# Fitting a helical minibinder to a Microgenomates peptidase-domain protein

The target was a peptidase S24/S26A/S26B/S26C domain-containing protein from the Microgenomates group, and the sequence used may be just one domain of it.

Target sequence: MFLSLLKVKGHSMEPMMKNGSFFMASSIPFWFAEPKKGDVILFGAEGKNIVKKIVKIQNRKYFIEGENRLDSKRFAPIGKKDIAGKIIFKF

The binder began as an 89-residue miniprotein with three helices.

Starting design: QSKLEREAAQVIRDIKDIVEDEDNPPEYAEKIINKVIRELKKLEKQIKKAKDKNKKKKRRRYLRIIRTIIRKVKKLLKKLKKKKKKKKN

The site on the target was largely hydrophobic. It took in the N-terminal loop (Met1, Phe2, Leu3), a strand surface (Ser4, Leu5, Phe22, Met24, Ser26, Ile88, Phe89, Phe91) and a helical patch (Ile28, Pro29, Trp31, Phe32). The binder's first helix lay along the target's N-terminal stretch, its second ran from the strands to the helical patch, and its third met target Phe2 and Trp31.

All structures and outcomes here are model predictions, and experiments might show something different. Each trial added mutations to the parent sequence, the best binder up to that point, and was compared with it.

## Around the target's Phe2 and the edge of the strands

In trial 1, incorporating p.Ile69Val was predicted to leave affinity about the same. Ile69, on the binder's third helix, had only grazed target Phe2 and Leu3, and the shorter valine made no lasting contact. So marginal a touch was probably worth little, and the parent sequence was kept.

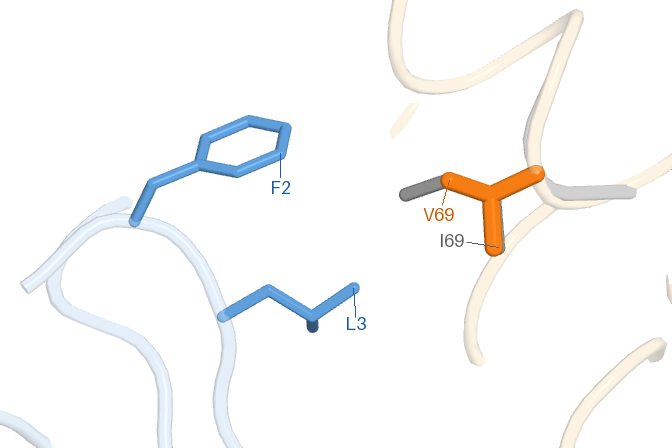
The p.Ile69Val mutation beside target Phe2 and Leu3, with the old side chain in gray, the new one in orange and target residues in blue. Each close-up shows one of several predicted models, with close polar atoms joined by dashes; the description keeps to bonds found in a majority of the models.

Trial 2 set p.Tyr28Trp against the parent sequence, and predicted binding was roughly a tie. On the binder's second helix, Tyr28 had brushed target Phe22, whereas the larger tryptophan rested against target Phe91. Meanwhile, binder Lys35 lost its hold on Phe91, and binder Glu7 lost its hydrogen bond to the backbone of target Leu3. Gain and losses may have cancelled, and the mutation was not adopted.

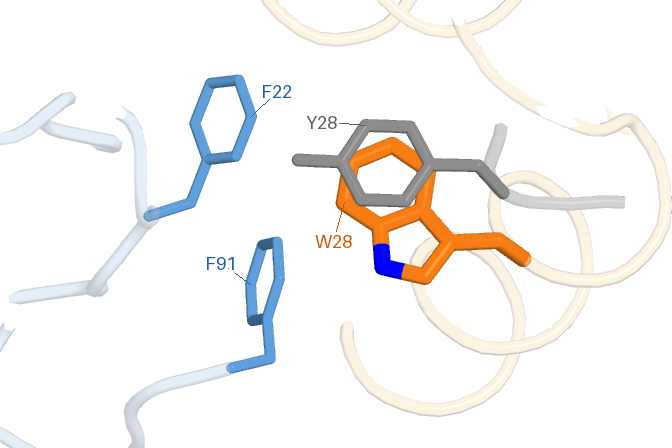
The p.Tyr28Trp mutation with target Phe22 and Phe91.

The p.Tyr62Lys change in trial 3 seemed to hurt predicted binding. From the third helix, Tyr62 had lain against both Phe2 and Trp31 of the target, but lysine kept only Trp31. The hydrogen bond from binder Glu7 to target Leu3 also disappeared. A flexible, charged chain was probably a poor substitute for a flat ring between two aromatic neighbors, so tyrosine stayed.

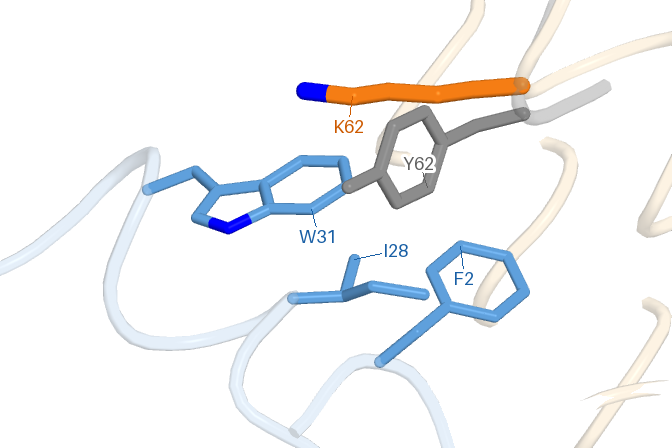
The p.Tyr62Lys mutation with target Phe2, Ile28 and Trp31.

One would expect trial 4's p.Leu4Ile/p.Glu7Leu/p.Ile18Met/p.Lys58Tyr variant to bind about as tightly as the parent sequence. On the first helix, Ile4 lost leucine's contact with target Phe2, while Leu7 leaned on that ring in place of glutamate's hydrogen bonds to the Phe2 and Leu3 backbone. Met18 reached target Leu5 as well as Phe22, but Tyr58, on the third helix, gave up target Trp31.

Elsewhere, binder Asp14 gained a hydrogen bond to the target's Leu5 backbone, and binder Asn24 and Tyr28 settled against Phe22. Such trades may have offset the lost Glu7 bonds. The set was not carried forward.

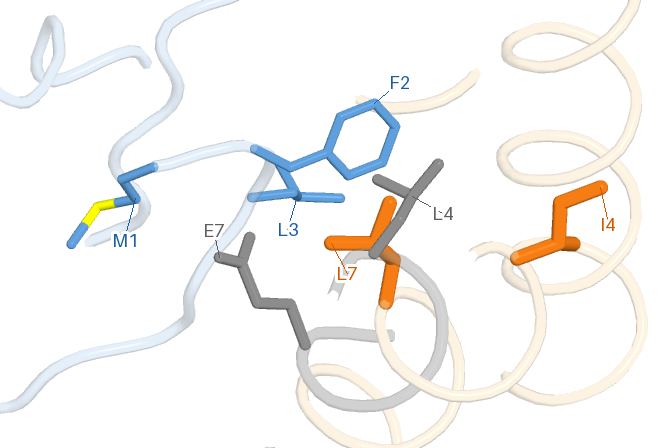
The p.Glu7Leu and p.Leu4Ile mutations with target Met1, Phe2 and Leu3.

## Along the binder's second helix

Incorporating p.Glu7Lys/p.Glu39Arg/p.Leu43Val/p.Ile66Glu in trial 5 was predicted to reduce affinity sharply. No reliable binding arrangement emerged, leaving only the old contacts as clues. Glu7 had accepted hydrogen bonds from the target's backbone, which a lysine side chain cannot do. Glu39 had lain against target Phe89, and Leu43 against Ile28, Pro29 and Ile88. Binder Ile66 had covered target Phe2, where a charge could be costly to bury. Any of these could have contributed, and all were dropped.

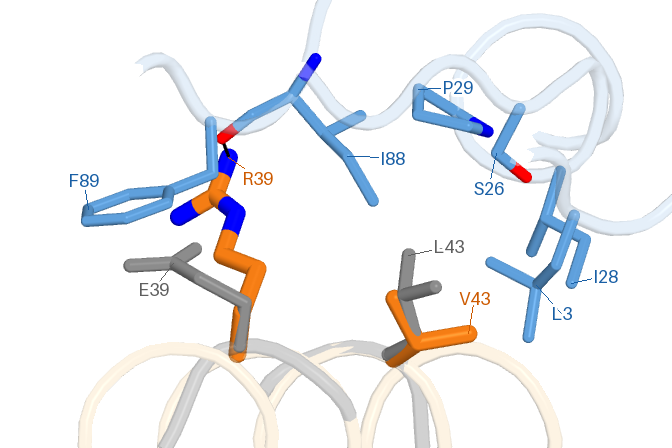
The p.Leu43Val and p.Glu39Arg mutations with target Leu3, Ser26, Ile28, Pro29, Ile88 and Phe89.

Trial 6 compared p.Lys35Leu/p.Gln46Glu/p.Ile47Arg/p.Ile65Leu with the parent sequence, and the parent held a large predicted advantage. Again, the binder could not be placed with confidence. On the target, Lys35 had met Phe89 and Phe91, Gln46 had met Phe32, Ile47 had met Ile28 and Trp31, and Ile65 had met Phe2. Putting two charged side chains against the oily helical patch was a plausible cause, though an untested one. The variant was discarded.

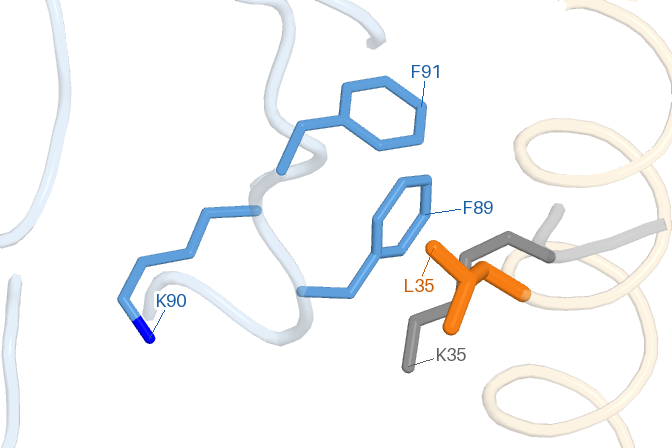
The p.Lys35Leu mutation with target Phe89, Lys90 and Phe91.

In trial 7, the p.Leu4Lys/p.Asp14Asn/p.Ile32Val/p.Leu43Val change appeared to weaken modelled binding. Lys4 still touched target Phe2, Val32 still touched Phe91, and Asn14 added a backbone hydrogen bond to its contact with target Leu5. The visible loss was at binder position 43, where valine kept target Ile28 but no longer reached Pro29 or Ile88. Leucine's extra length may have been needed to bridge the helical patch and the strands, although this mutation was never tested alone. The parent sequence stood.

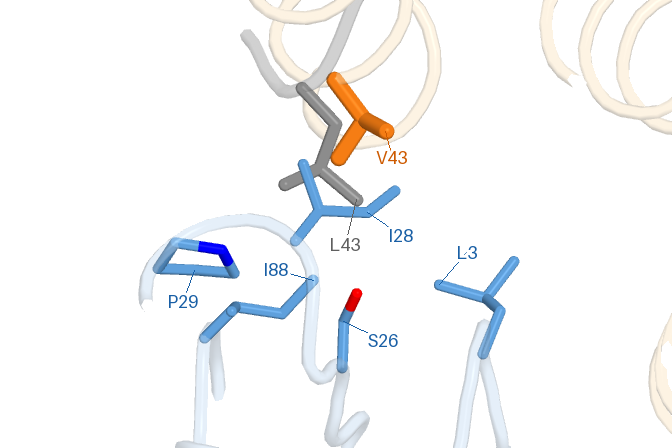
The p.Leu43Val mutation with target Leu3, Ser26, Ile28, Pro29 and Ile88.

The p.Lys31Asn/p.Val36Glu/p.Gln46Arg/p.Ile47Met variant of trial 8 would be expected to bind far more weakly than the parent sequence. It yielded no trustworthy model of the complex. Lys31 had only skimmed target Phe91, but Val36 had nestled against target Met24 and Phe89, an unwelcoming place for a carboxylate. The other two mutations altered the side chains facing the helical patch. Blame could not be divided among them, and none was kept.

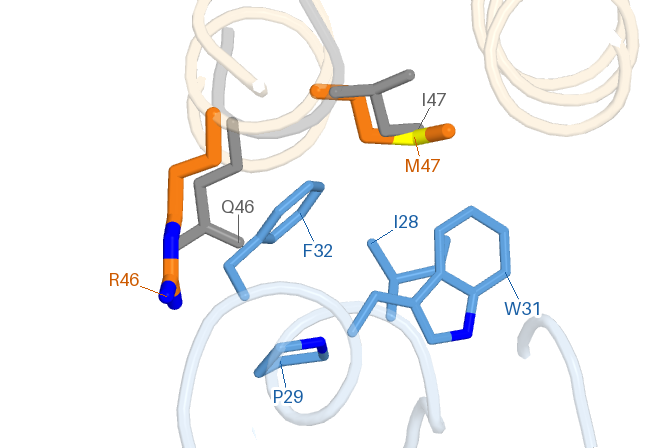
The p.Ile47Met and p.Gln46Arg mutations with target Ile28, Pro29, Trp31 and Phe32.

## The target's helical patch and its neighbors

Incorporating p.Leu4Pro/p.Ile15Leu/p.Ala50Ile/p.Tyr62Phe in trial 9 was predicted to boost affinity. Pro4 preserved the contact with target Phe2, and Leu15 sat firmly against target Leu5, which isoleucine had hardly reached. In the loop after the binder's second helix, Ile50 covered target Trp31 as well as the Phe32 that alanine had met. Phe62 retained both of tyrosine's partners, Phe2 and Trp31, suggesting that the hydroxyl was dispensable. Fuller hydrophobic coverage may explain the gain, but credit belonged to the group. All four mutations entered the parent sequence.

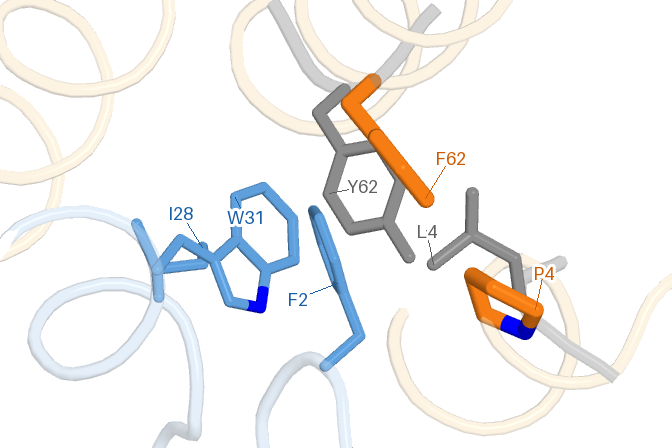
The p.Tyr62Phe and p.Leu4Pro mutations with target Phe2, Ile28 and Trp31.

Trial 10 pitted p.Gln46Leu against this new parent sequence, and the predicted advantage went to the variant. Near the end of the second helix, glutamine had contacted only target Phe32. Leucine engaged Ile28 and Pro29 too, and neighboring binder Ile47 picked up target Phe2. Here the gain could be assigned to a single mutation. A nonpolar side chain apparently suited this patch better than an amide, consistent with the poor showing of the variants carrying glutamate or arginine here. Leu46 was carried forward.

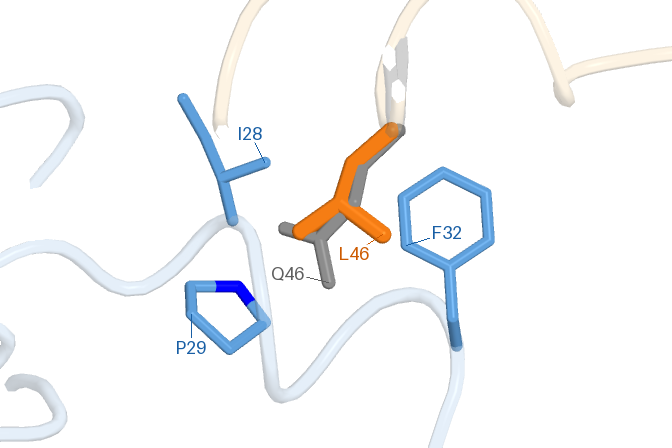
The p.Gln46Leu mutation with target Ile28, Pro29 and Phe32.

## Between the strands and the N-terminal loop

The p.Val36Ile change in trial 11 seemed to do little for predicted binding. Isoleucine met the same target residues as valine, Met24 and Phe89. Binder Asp14 gained contact with target Leu5, while binder Lys35 slipped off Phe91. There was apparently room for an extra carbon but no clear reward for it, so valine remained.

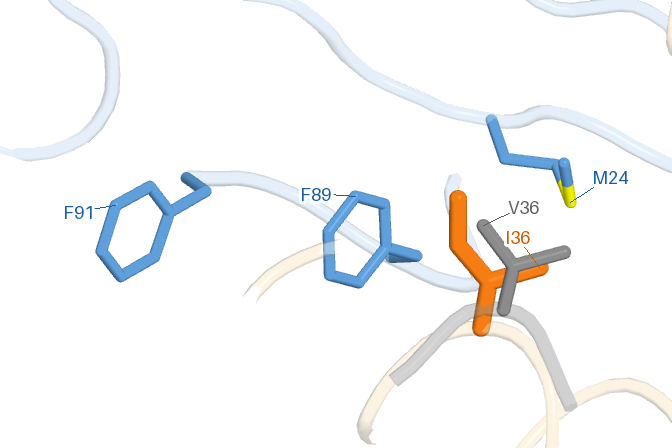
The p.Val36Ile mutation with target Met24, Phe89 and Phe91.

One would expect the p.Lys31Asn/p.Leu40Tyr/p.Ile66Val/p.Ile69Asn variant in trial 12 to bind much less tightly than the parent sequence. Tyr40 still met target Leu3 and Val66 still met Phe2, while both asparagines lost the faint contacts of their predecessors. Around them, binder Val11 lost target Leu3, Val36 lost Phe89 and Leu43 lost Pro29, though new contacts formed, including binder Glu39 with target Met24. The bulky tyrosine might have shifted the helices, but the contacts did not clearly account for so large a drop. The set was rejected.

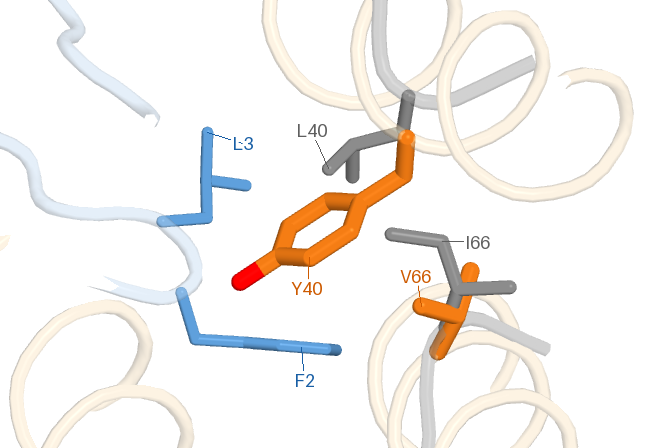
The p.Leu40Tyr and p.Ile66Val mutations with target Phe2 and Leu3.

In trial 13, incorporating p.Lys35Ala/p.Glu39Asn/p.Ile47Val/p.Ile65Val was predicted to lower affinity. Ala35 touched target Phe89 where lysine had touched Phe91, Asn39 kept Phe89, and Val65 kept Phe2. Val47 held on to target Ile28 but fell short of Phe2, and binder Glu7 moved from target Met1 to Phe2. Shortening four side chains together may have loosened the fit, and the parent sequence was unchanged.

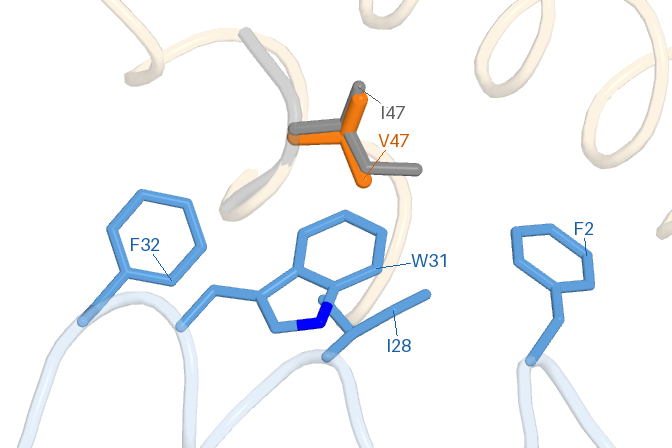
The p.Ile47Val mutation with target Phe2, Ile28, Trp31 and Phe32.

## The strand surface around Phe91

Trial 14 matched p.Asp14Ile/p.Lys35Gly/p.Val36Ile/p.Lys55Arg against the parent sequence, with the predicted advantage going to the variant. On the first helix, Asp14 had scarcely touched target Leu5, but isoleucine lay against both Leu5 and Phe22. Gly35 surrendered lysine's contact with target Phe91, which Ile36 now reached in addition to Met24 and Phe89. Binder Ile18 also gained Phe91, Leu43 gained target Ser26, and Lys49 gained Phe32. Loop position 55 stayed clear of the target.

Since p.Val36Ile alone had been neutral, the benefit probably required its companions. Replacing a charge with a hydrophobic side chain at 14, or clearing space at 35, could have let the helices settle onto the strands. This variant became the parent sequence.

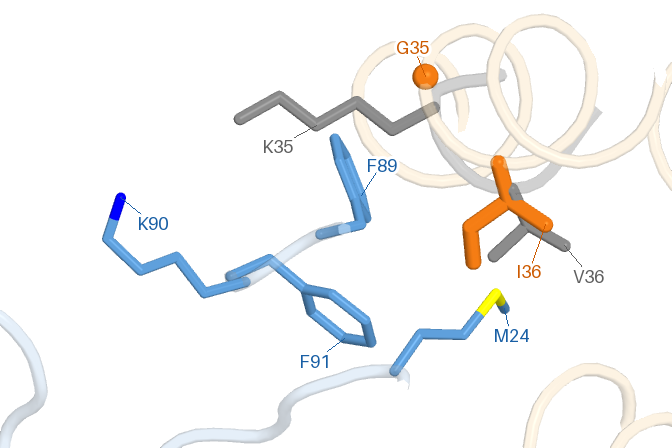
The p.Val36Ile and p.Lys35Gly mutations with target Met24, Phe89, Lys90 and Phe91.

Revisited in trial 15, the p.Tyr28Trp change again seemed to make little difference to predicted binding. Tryptophan turned tyrosine's glancing touch on target Phe91 into a firm contact. That ring was already attended by binder Ile18, Ile32 and Ile36, so further coverage may have added little. Tyrosine was retained.

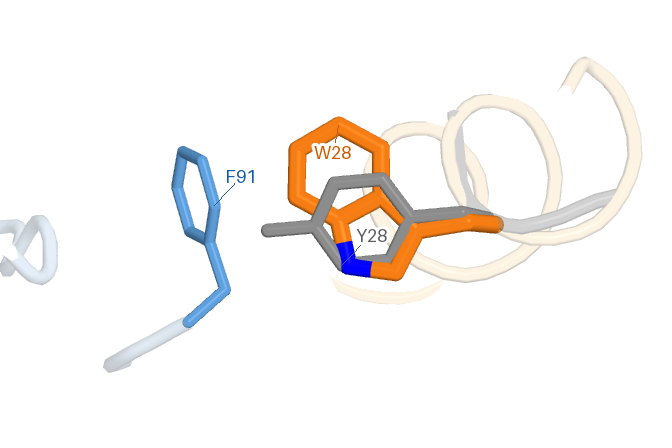
The p.Tyr28Trp mutation with target Phe91.

Trial 16's p.Ile14Trp/p.Ile18Val/p.Ile36Trp/p.Ile69Val variant would be expected to bind far more weakly than the parent sequence. Trp36 spread onto target Leu3 and Leu5 while keeping Met24, Phe89 and Phe91. Trp14 kept Leu5 but exchanged Phe22 for Phe91. Binder Val18 lost steady contact with the target, binder Leu15 lost Leu5, and Val69 only brushed Leu3. Two large rings may have crowded out their neighbors, a reminder that touching more residues need not mean fitting better. These mutations were not kept.

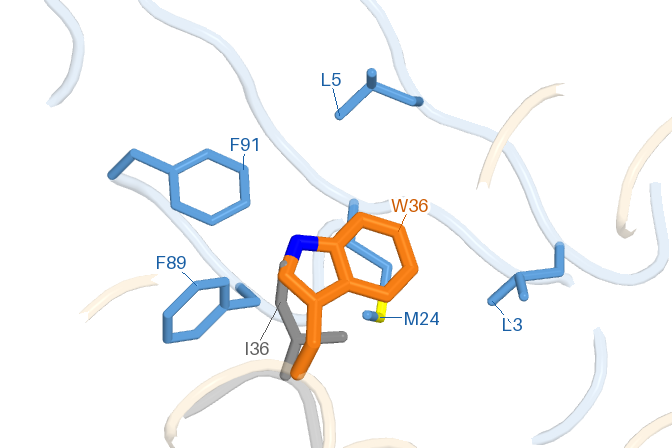
The p.Ile36Trp mutation with target Leu3, Leu5, Met24, Phe89 and Phe91.

## The whole interface

The best design was the variant from trial 14, which also carried the mutations of trials 9 and 10. It was predicted to bind far better than the starting design, with a confidently modelled interface.

Final design: QSKPEREAAQVIRILKDIVEDEDNPPEYAEKIINGIIRELKKLEKLIKKIKDKNRKKKRRRFLRIIRTIIRKVKKLLKKLKKKKKKKKN

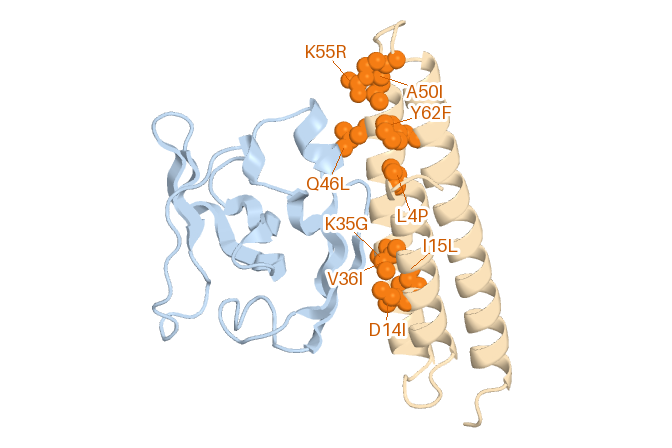
The final complex, with the target in pale blue, the binder in pale orange and side chains that differ from the start as orange spheres.

For this target, the predictions favored a continuous face of medium-sized hydrophobic side chains. Against its helical patch, that meant binder Leu43, Leu46, Ile47 and Ile50, with Leu46 the only gain shown in isolation. Against its strands, it meant Val11, Ile14, Leu15, Ile18, Ile32 and Ile36, although valine had served equally at 36 in an earlier parent sequence. Its N-terminal loop was best served by an aromatic ring at binder position 62, supported by Leu40, Ile65 and Ile66. Binder Glu7 supplied hydrogen bonds to that loop's backbone, though one variant held level without them.

Enlarging the binder's peripheral position 28 or trimming 69 alone offered no predicted benefit. The predictions disfavored lysine at 62 and, on the weaker evidence of combined mutations, charges at 36, 46, 47 or 66, shortening 43 or 47 to valine, and bulky aromatics at 14, 36 or 40.